Editing a minibinder against a c-type cytochrome

A histidine in a surface loop is the landmark of this site, with a leucine and a tyrosine nearby and an extended stretch of the target's tail running alongside. The target is a c-type cytochrome from Hyphomicrobiales, possibly one domain of a larger protein, and the binder has 82 residues.

Target sequence: MLAISTTAHAAGNAKNGRQKALQCQTCHGLDGLSKLPEAPHIAGQPEPYLIKSMTDFKNGTRQNDMMTFVAKELSDQDIADLAAYYASIELSVTVPKR

Starting binder: GEEPEELRVSPELLEELENMSDAELKEFLEGLEFTTKSGRTVNAPGLIDSKGRIRIHAEPPYAPSSADIKYVRRQIRKARAQ

Predicted complex (target, then binder):
Amino acid sequence: MLAISTTAHAAGNAKNGRQKALQCQTCHGLDGLSKLPEAPHIAGQPEPYLIKSMTDFKNGTRQNDMMTFVAKELSDQDIADLAAYYASIELSVTVPKR
Amino acid sequence: GEEPEELRVSPELLEELENMSDAELKEFLEGLEFTTKSGRTVNAPGLIDSKGRIRIHAEPPYAPSSADIKYVRRQIRKARAQ
Repeated sequence: MLAISTTAHAAGNAKNGRQKALQCQTCHGLDGLSKLPEAPHIAGQPEPYLIKSMTDFKNGTRQNDMMTFVAKELSDQDIADLAAYYASIELSVTVPKR
Repeated sequence: GEEPEELRVSPELLEELENMSDAELKEFLEGLEFTTKSGRTVNAPGLIDSKGRIRIHAEPPYAPSSADIKYVRRQIRKARAQ
């Protein structure tokens, strides 16, 4: 009998995530709007997407020179907290029409 | 005229987007500006999800590909069907 639990990530804590995001802000910004052309904006992205992306960098499934290095230092709780924080960032959008 | 808008695209705009050519839709997605609560603004490409919400395109390259355009068209159709 195989008891496959989906890896139940602990619920992310956005306040803890904000503290942890201080080490991410040089590239992604504390507000989640990137400060470097090669780093994506991550403000307001879906929480499961953020968890999967960081997890994939951590386990090597997804590779990037800097993010793979950074993600290896993150615990699963760190990932959950960071995802909760960045997903919680509110954006408004201006749509230039015509 | 530019006006601040919620992330959710109106039914009227969804209809306009559905009727755009691929080139027009790509230009629309590339022309978006996003502002945080702190007031910081970036010009960045967007995508539209199945609930009709605009999201920042977070994957390199940061320009909408043909696959992104097909994805967005599917999401617009889903959003209009809700």

All structures and binding outcomes here are computed, and none is measured. Each step edits the binder and is compared with the incumbent, the best design up to that point.

Step 1. The edits are L7N and I56P. Binder L7, in a loop, rests on target L91, S92 and V93. Binder I56, in a strand, lies against target H41 and L91 and hydrogen-bonds through its backbone to Q45. Is the edited binder predicted to be worse than the start? Result: No, it is predicted to bind better and becomes the incumbent. N7 touches only target V93, while P56 keeps the isoleucine's contacts. Binder F34 now reaches target L91, binder T35 adds a backbone hydrogen bond to target S92, and binder T36 bonds to target D31. Proline may stiffen the backbone in a useful shape, but neither edit can be credited alone.

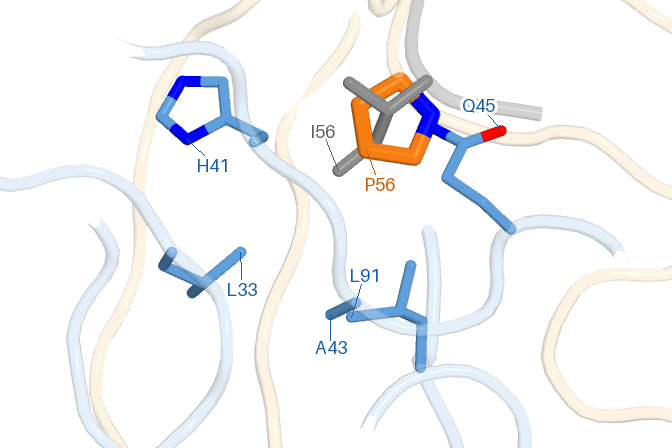
I56P beside target L33, H41, A43, Q45 and L91, with the old side chain gray, the new one orange and target residues blue. Only one of the repeated predictions is pictured each time, with dashes for its possible hydrogen bonds; a bond that most other predictions lack is treated as absent in the text.

Step 2. Y62P replaces a binder loop tyrosine that lies on target P40. What is the expected affinity change? Result: A decrease. P62 has no lasting contact with the target, and binder R55 leaves target Q45. An aromatic ring stacks well on proline, and the replacement is probably too short to reach.

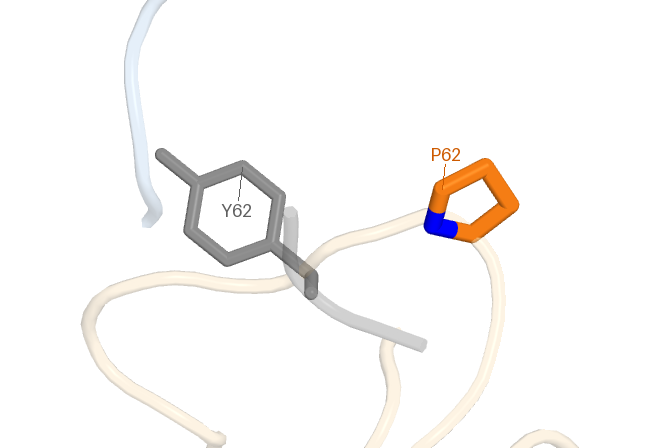
Y62P, with the old binder laid onto the new pose and no target residue near enough to draw.

Step 3. T35I and A58Y come together. Binder T35 pairs its strand backbone with target S92, and binder A58, in a loop, touches target Y49. Would these edits make predicted binding worse or better? Result: Much worse. The variant cannot be placed reliably on the target, so its contacts are unknown. Tyrosine may be too bulky for the alanine's space, though the isoleucine could also be responsible.

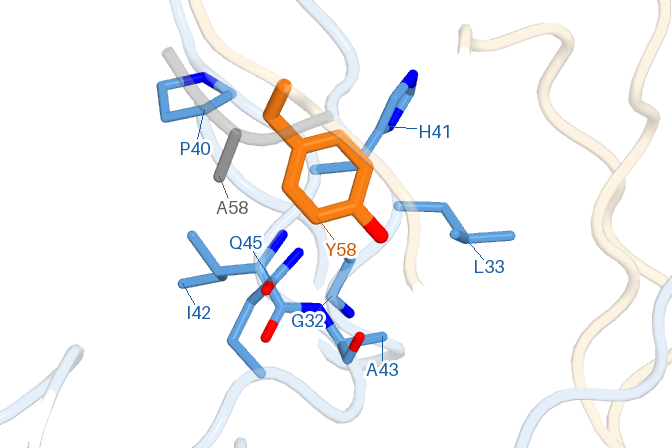
A58Y, with the variant laid onto the earlier design's pose, near target L33, P40, H41, A43 and Q45.

Step 4. P60H changes a binder loop proline that makes no regular contact with the target. Would you keep the variant or drop it? Result: Drop it; predicted binding suffers. H60 also stays clear of the target, and binder Y62 loses its hold on target P40. The proline may shape the loop that presents this tyrosine.

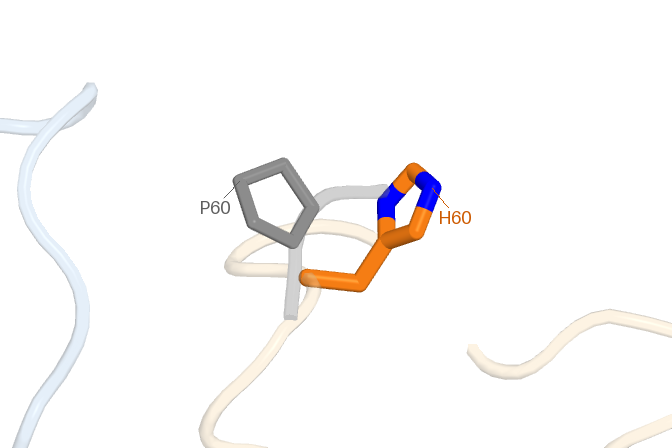
P60H, with no target residue close enough to show.

Step 5. A44R and E59D both fall in binder loops. A44 grazes target H41. E59 lies against target Y49, hydrogen-bonds to it and forms a salt bridge with target R62. Is this variant a worse binder in the model than the incumbent? Result: Yes, far worse, with no dependable bound structure. Aspartate keeps the charge but may fall short of its partners, and arginine may crowd the histidine. The two effects cannot be separated.

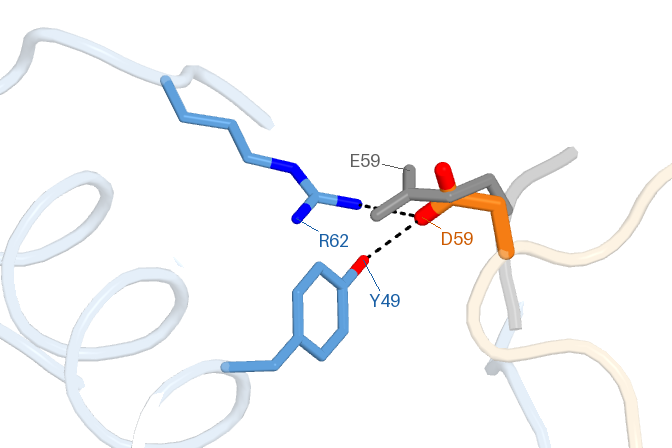
E59D with target Y49 and R62.

Step 6. The edits are E6D and R55E. Binder E6, in a loop, touches target S92. Binder R55, in a strand, lies along target Q45 and P46 and hydrogen-bonds to the backbone of G44. What change in affinity is expected? Result: A large decrease, and the binder's placement becomes uncertain. Glutamate cannot donate a hydrogen bond to a backbone carbonyl as arginine can. That makes R55E a plausible cause, but it is not tested alone.

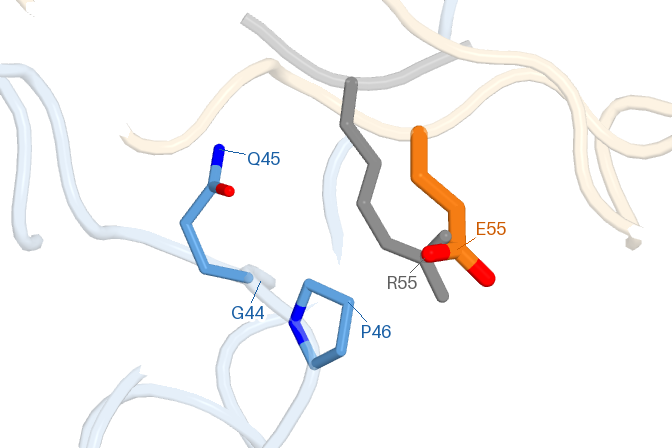
R55E with target G44, Q45 and P46.

Step 7. E3R reverses a charge near the binder's N-terminus, where E3 has no settled target contact. Hypothetically, would binding be worse or better? Result: Neither, by prediction, so the incumbent stays. R3 finds no partner either, which probably explains the indifference. Binder S38 loses a hydrogen bond to target D31 at no evident cost.

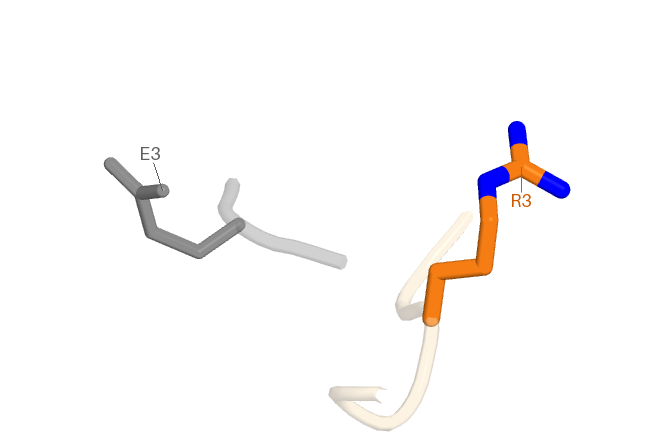
E3R, with the old binder laid onto the new pose and no target residue within drawing range.

Step 8. T36Y alters a binder strand threonine that hydrogen-bonds to target D31 and nestles against D31, L33 and I89. Keep it or drop it? Result: Drop it; modelled binding weakens. Y36 touches target L33, A43 and L91 and bonds to the A43 backbone, but leaves D31 and I89. Despite some gains elsewhere, binder E6 and T35 lose interactions with target S92, and binder S38 loses its bond to target D31. The large ring seems to fit only by shifting its neighbors.

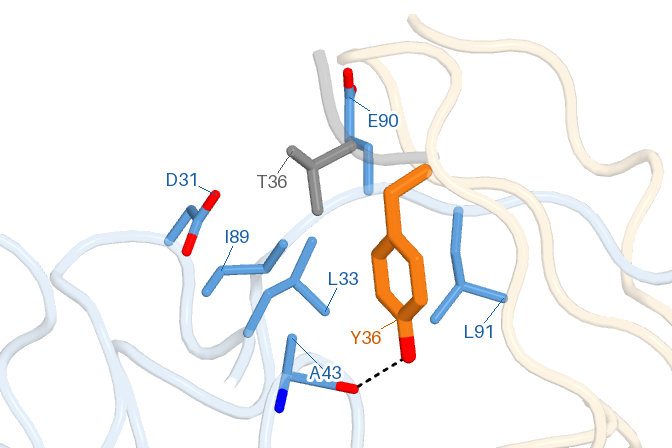
T36Y among target D31, L33, A43, I89, E90 and L91.

Step 9. E33D is paired with K37G. Binder E33 makes a backbone-to-backbone hydrogen bond with target T94, and binder K37, in a loop, forms a salt bridge with target E90. Is the variant predicted to bind worse than the incumbent? Result: No, about the same, and neither edit is carried forward. D33 keeps the backbone bond and touches target P96, while G37 only brushes target E90. The salt bridge looks dispensable, unless the edits offset each other.

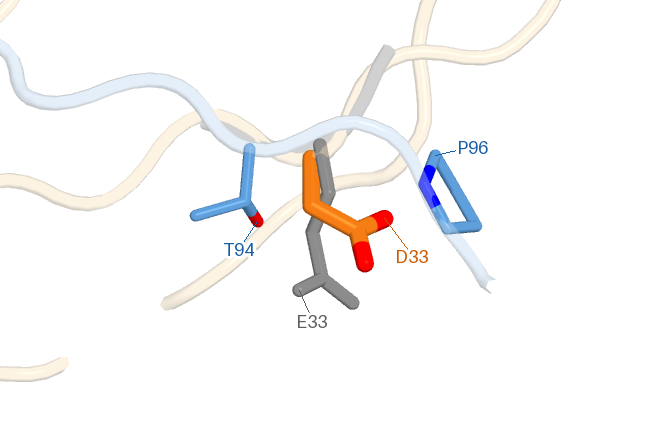
E33D beside target T94 and P96.

Step 10. V42F enlarges a binder strand valine that sits on target L33 and H41. What is the expected effect on affinity? Result: A decrease. F42 keeps both contacts and reaches target L91, and other binder residues gain contacts too. However, binder L32 leaves target V95, and binder E6 and T35 lose interactions with target S92. The extra bulk probably disturbs the fit along the tail.

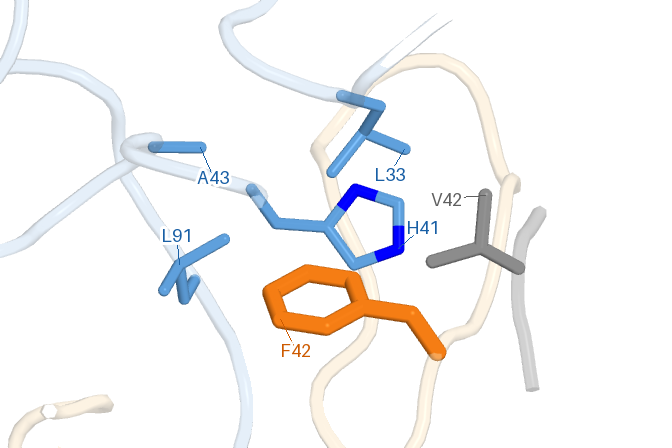
V42F with target L33, H41, A43 and L91.

Step 11. V42Q puts a polar side chain in place of the same valine, against target L33 and H41. Would that make modelled binding worse or better? Result: Worse. Q42 retains both contacts and adds a hydrogen bond to the backbone of target S34, which apparently does not repay burying an amide beside leucine. Together, the two substitutions suggest a position suited to a small nonpolar residue.

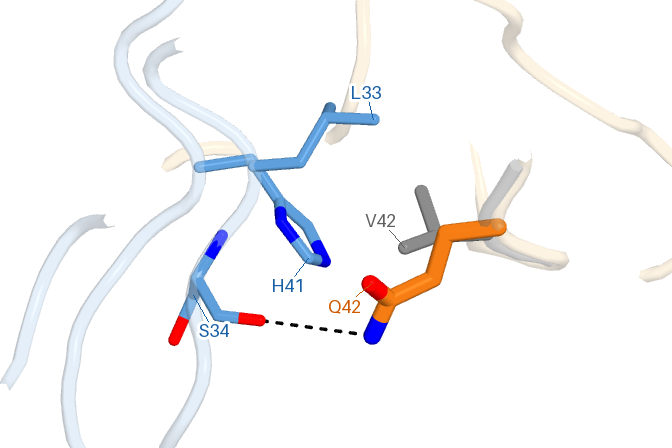
V42Q with target L33, S34 and H41.

Step 12. P4L replaces a proline in the binder's N-terminal loop that only skims target E90. Would you keep this variant or drop it? Result: Keep it; predicted binding improves, and it becomes the incumbent. L4 pairs its backbone with target V93 and rests on V93 and V95. Binder E2 now pairs with the backbone of target V95, and binder E3 bonds to target S92, although binder E6, T35 and T36 each give up an interaction. Leucine supplies the backbone NH that proline lacks, plus a greasy side chain, which likely lets this segment lie along the target's tail.

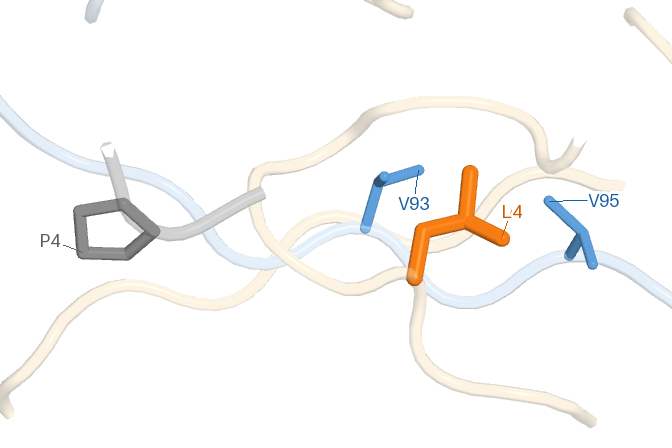
P4L beside target V93 and V95, with the old binder laid onto the new pose.

Step 13. E33D now comes alone, shortening the binder residue whose backbone pairs with target T94. Is it a worse binder than the incumbent in the prediction? Result: No, about the same, so it is not retained. The backbone bond survives, as suits a contact that needs no particular side chain. New contacts from binder E2 and L13 to target R98, and from binder T36 to target D31, bring no clear benefit.

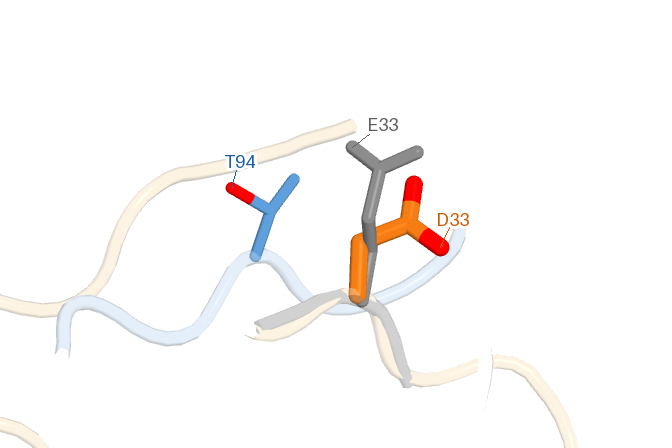
E33D next to target T94.

Step 14. F34L removes a ring from the binder strand, where F34 covers target L91 and V93. What affinity change is expected? Result: A decrease. L34 touches both residues and also target H41, and binder T36 and S38 bond to target D31. But binder E3, L32 and A58 lose contact with target S92, V93 and Q45, respectively. The broader ring probably fills this nonpolar space better.

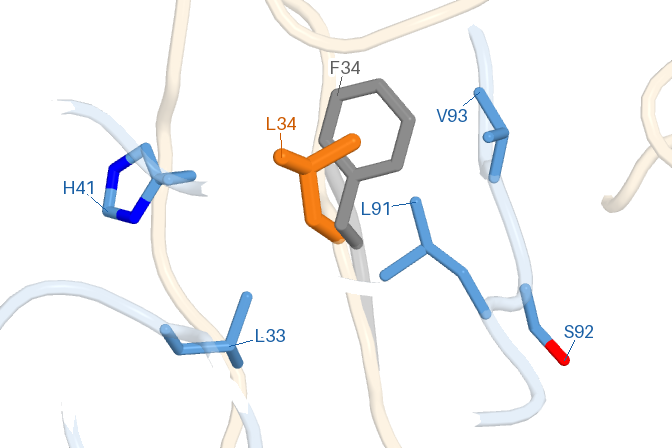
F34L among target L33, H41, L91, S92 and V93.

Step 15. T36V swaps a hydroxyl for a methyl group. In the incumbent, binder T36 touches target D31 and L33 without a hydrogen bond. Would predicted binding get worse or better? Result: Better, and this variant becomes the incumbent. V36 keeps the same partners, binder T35 regains its extra bond to target S92, and binder Y62 touches target E38, while binder A58 leaves target Q45. Unlike tyrosine, valine preserves threonine's shape, and its nonpolar surface probably suits the target leucine better.

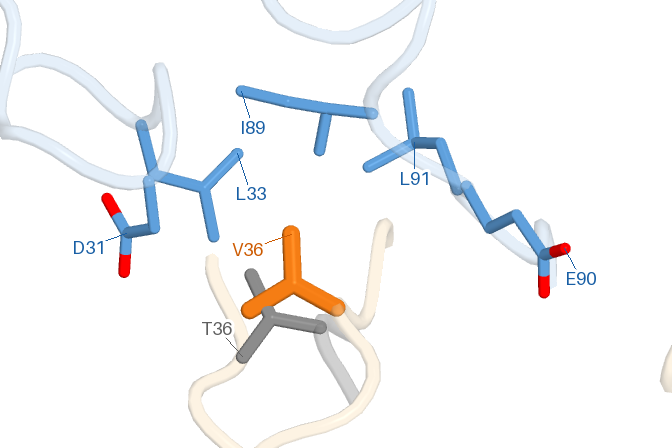
T36V with target D31, L33, I89, E90 and L91.

Step 16. L32I moves the branch point of a binder loop leucine that leans on target V93 and V95. Keep it or drop it? Result: Either way; predicted binding hardly shifts, and the incumbent stands. I32 only grazes target V93 through P96, and binder E3 and T35 lose interactions with target S92. The contacts do not explain why this costs so little.

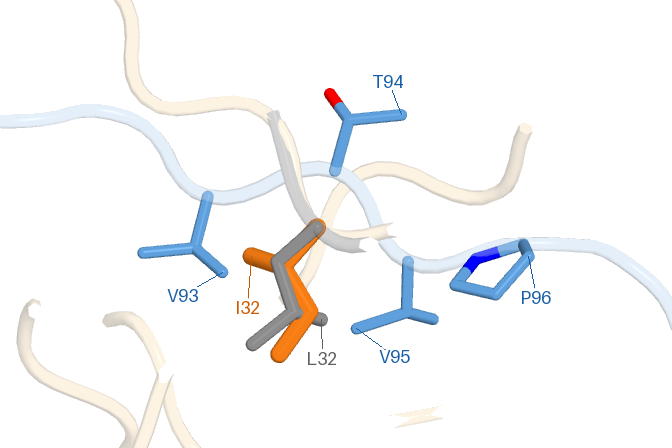
L32I alongside target V93, T94, V95 and P96.

The best design is the one from step 15, carrying P4L, L7N, T36V and I56P. It is predicted to bind far better than the start, with a confidently modelled interface.

Final binder: GEELEENRVSPELLEELENMSDAELKEFLEGLEFTVKSGRTVNAPGLIDSKGRIRPHAEPPYAPSSADIKYVRRQIRKARAQ

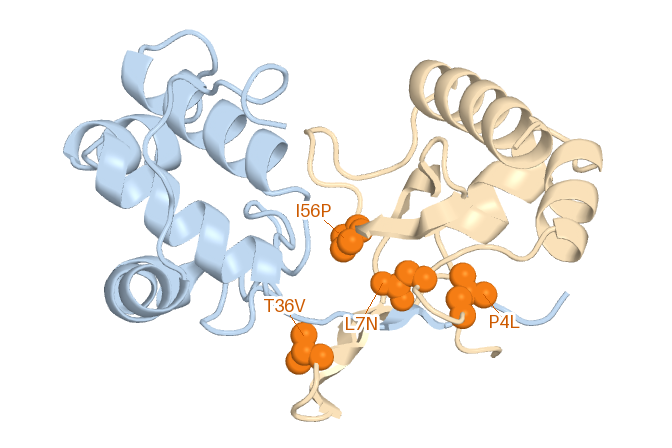
The whole final complex, with the target pale blue, the binder pale orange and the side chains that differ from the start as orange spheres.

What does this target want from a binder? The predictions favor backbone pairing along target S92 to V95, supplied by binder positions 2, 4, 33 and 35, with leucine preferred to proline at 4. They favor nonpolar cover for target L33, H41, L91 and V93: an aromatic ring at binder 34 and compact valines at 36 and 42. Binder N7 and P56 are favored as a pair.

Toward target P40, Y49 and R62, the predictions favor keeping binder Y62 and the P60 that may position it. Keeping binder A58 and E59, along with R55 beside target Q45 and P46, is also prudent, though the evidence comes only from paired edits. Binder positions 3, 32 and 33 tolerate the substitutions tried. The modelled outcomes argue against large rings at binder 36 or 42, glutamine at 42, and judging an edit by its new contacts without checking what its neighbors lose.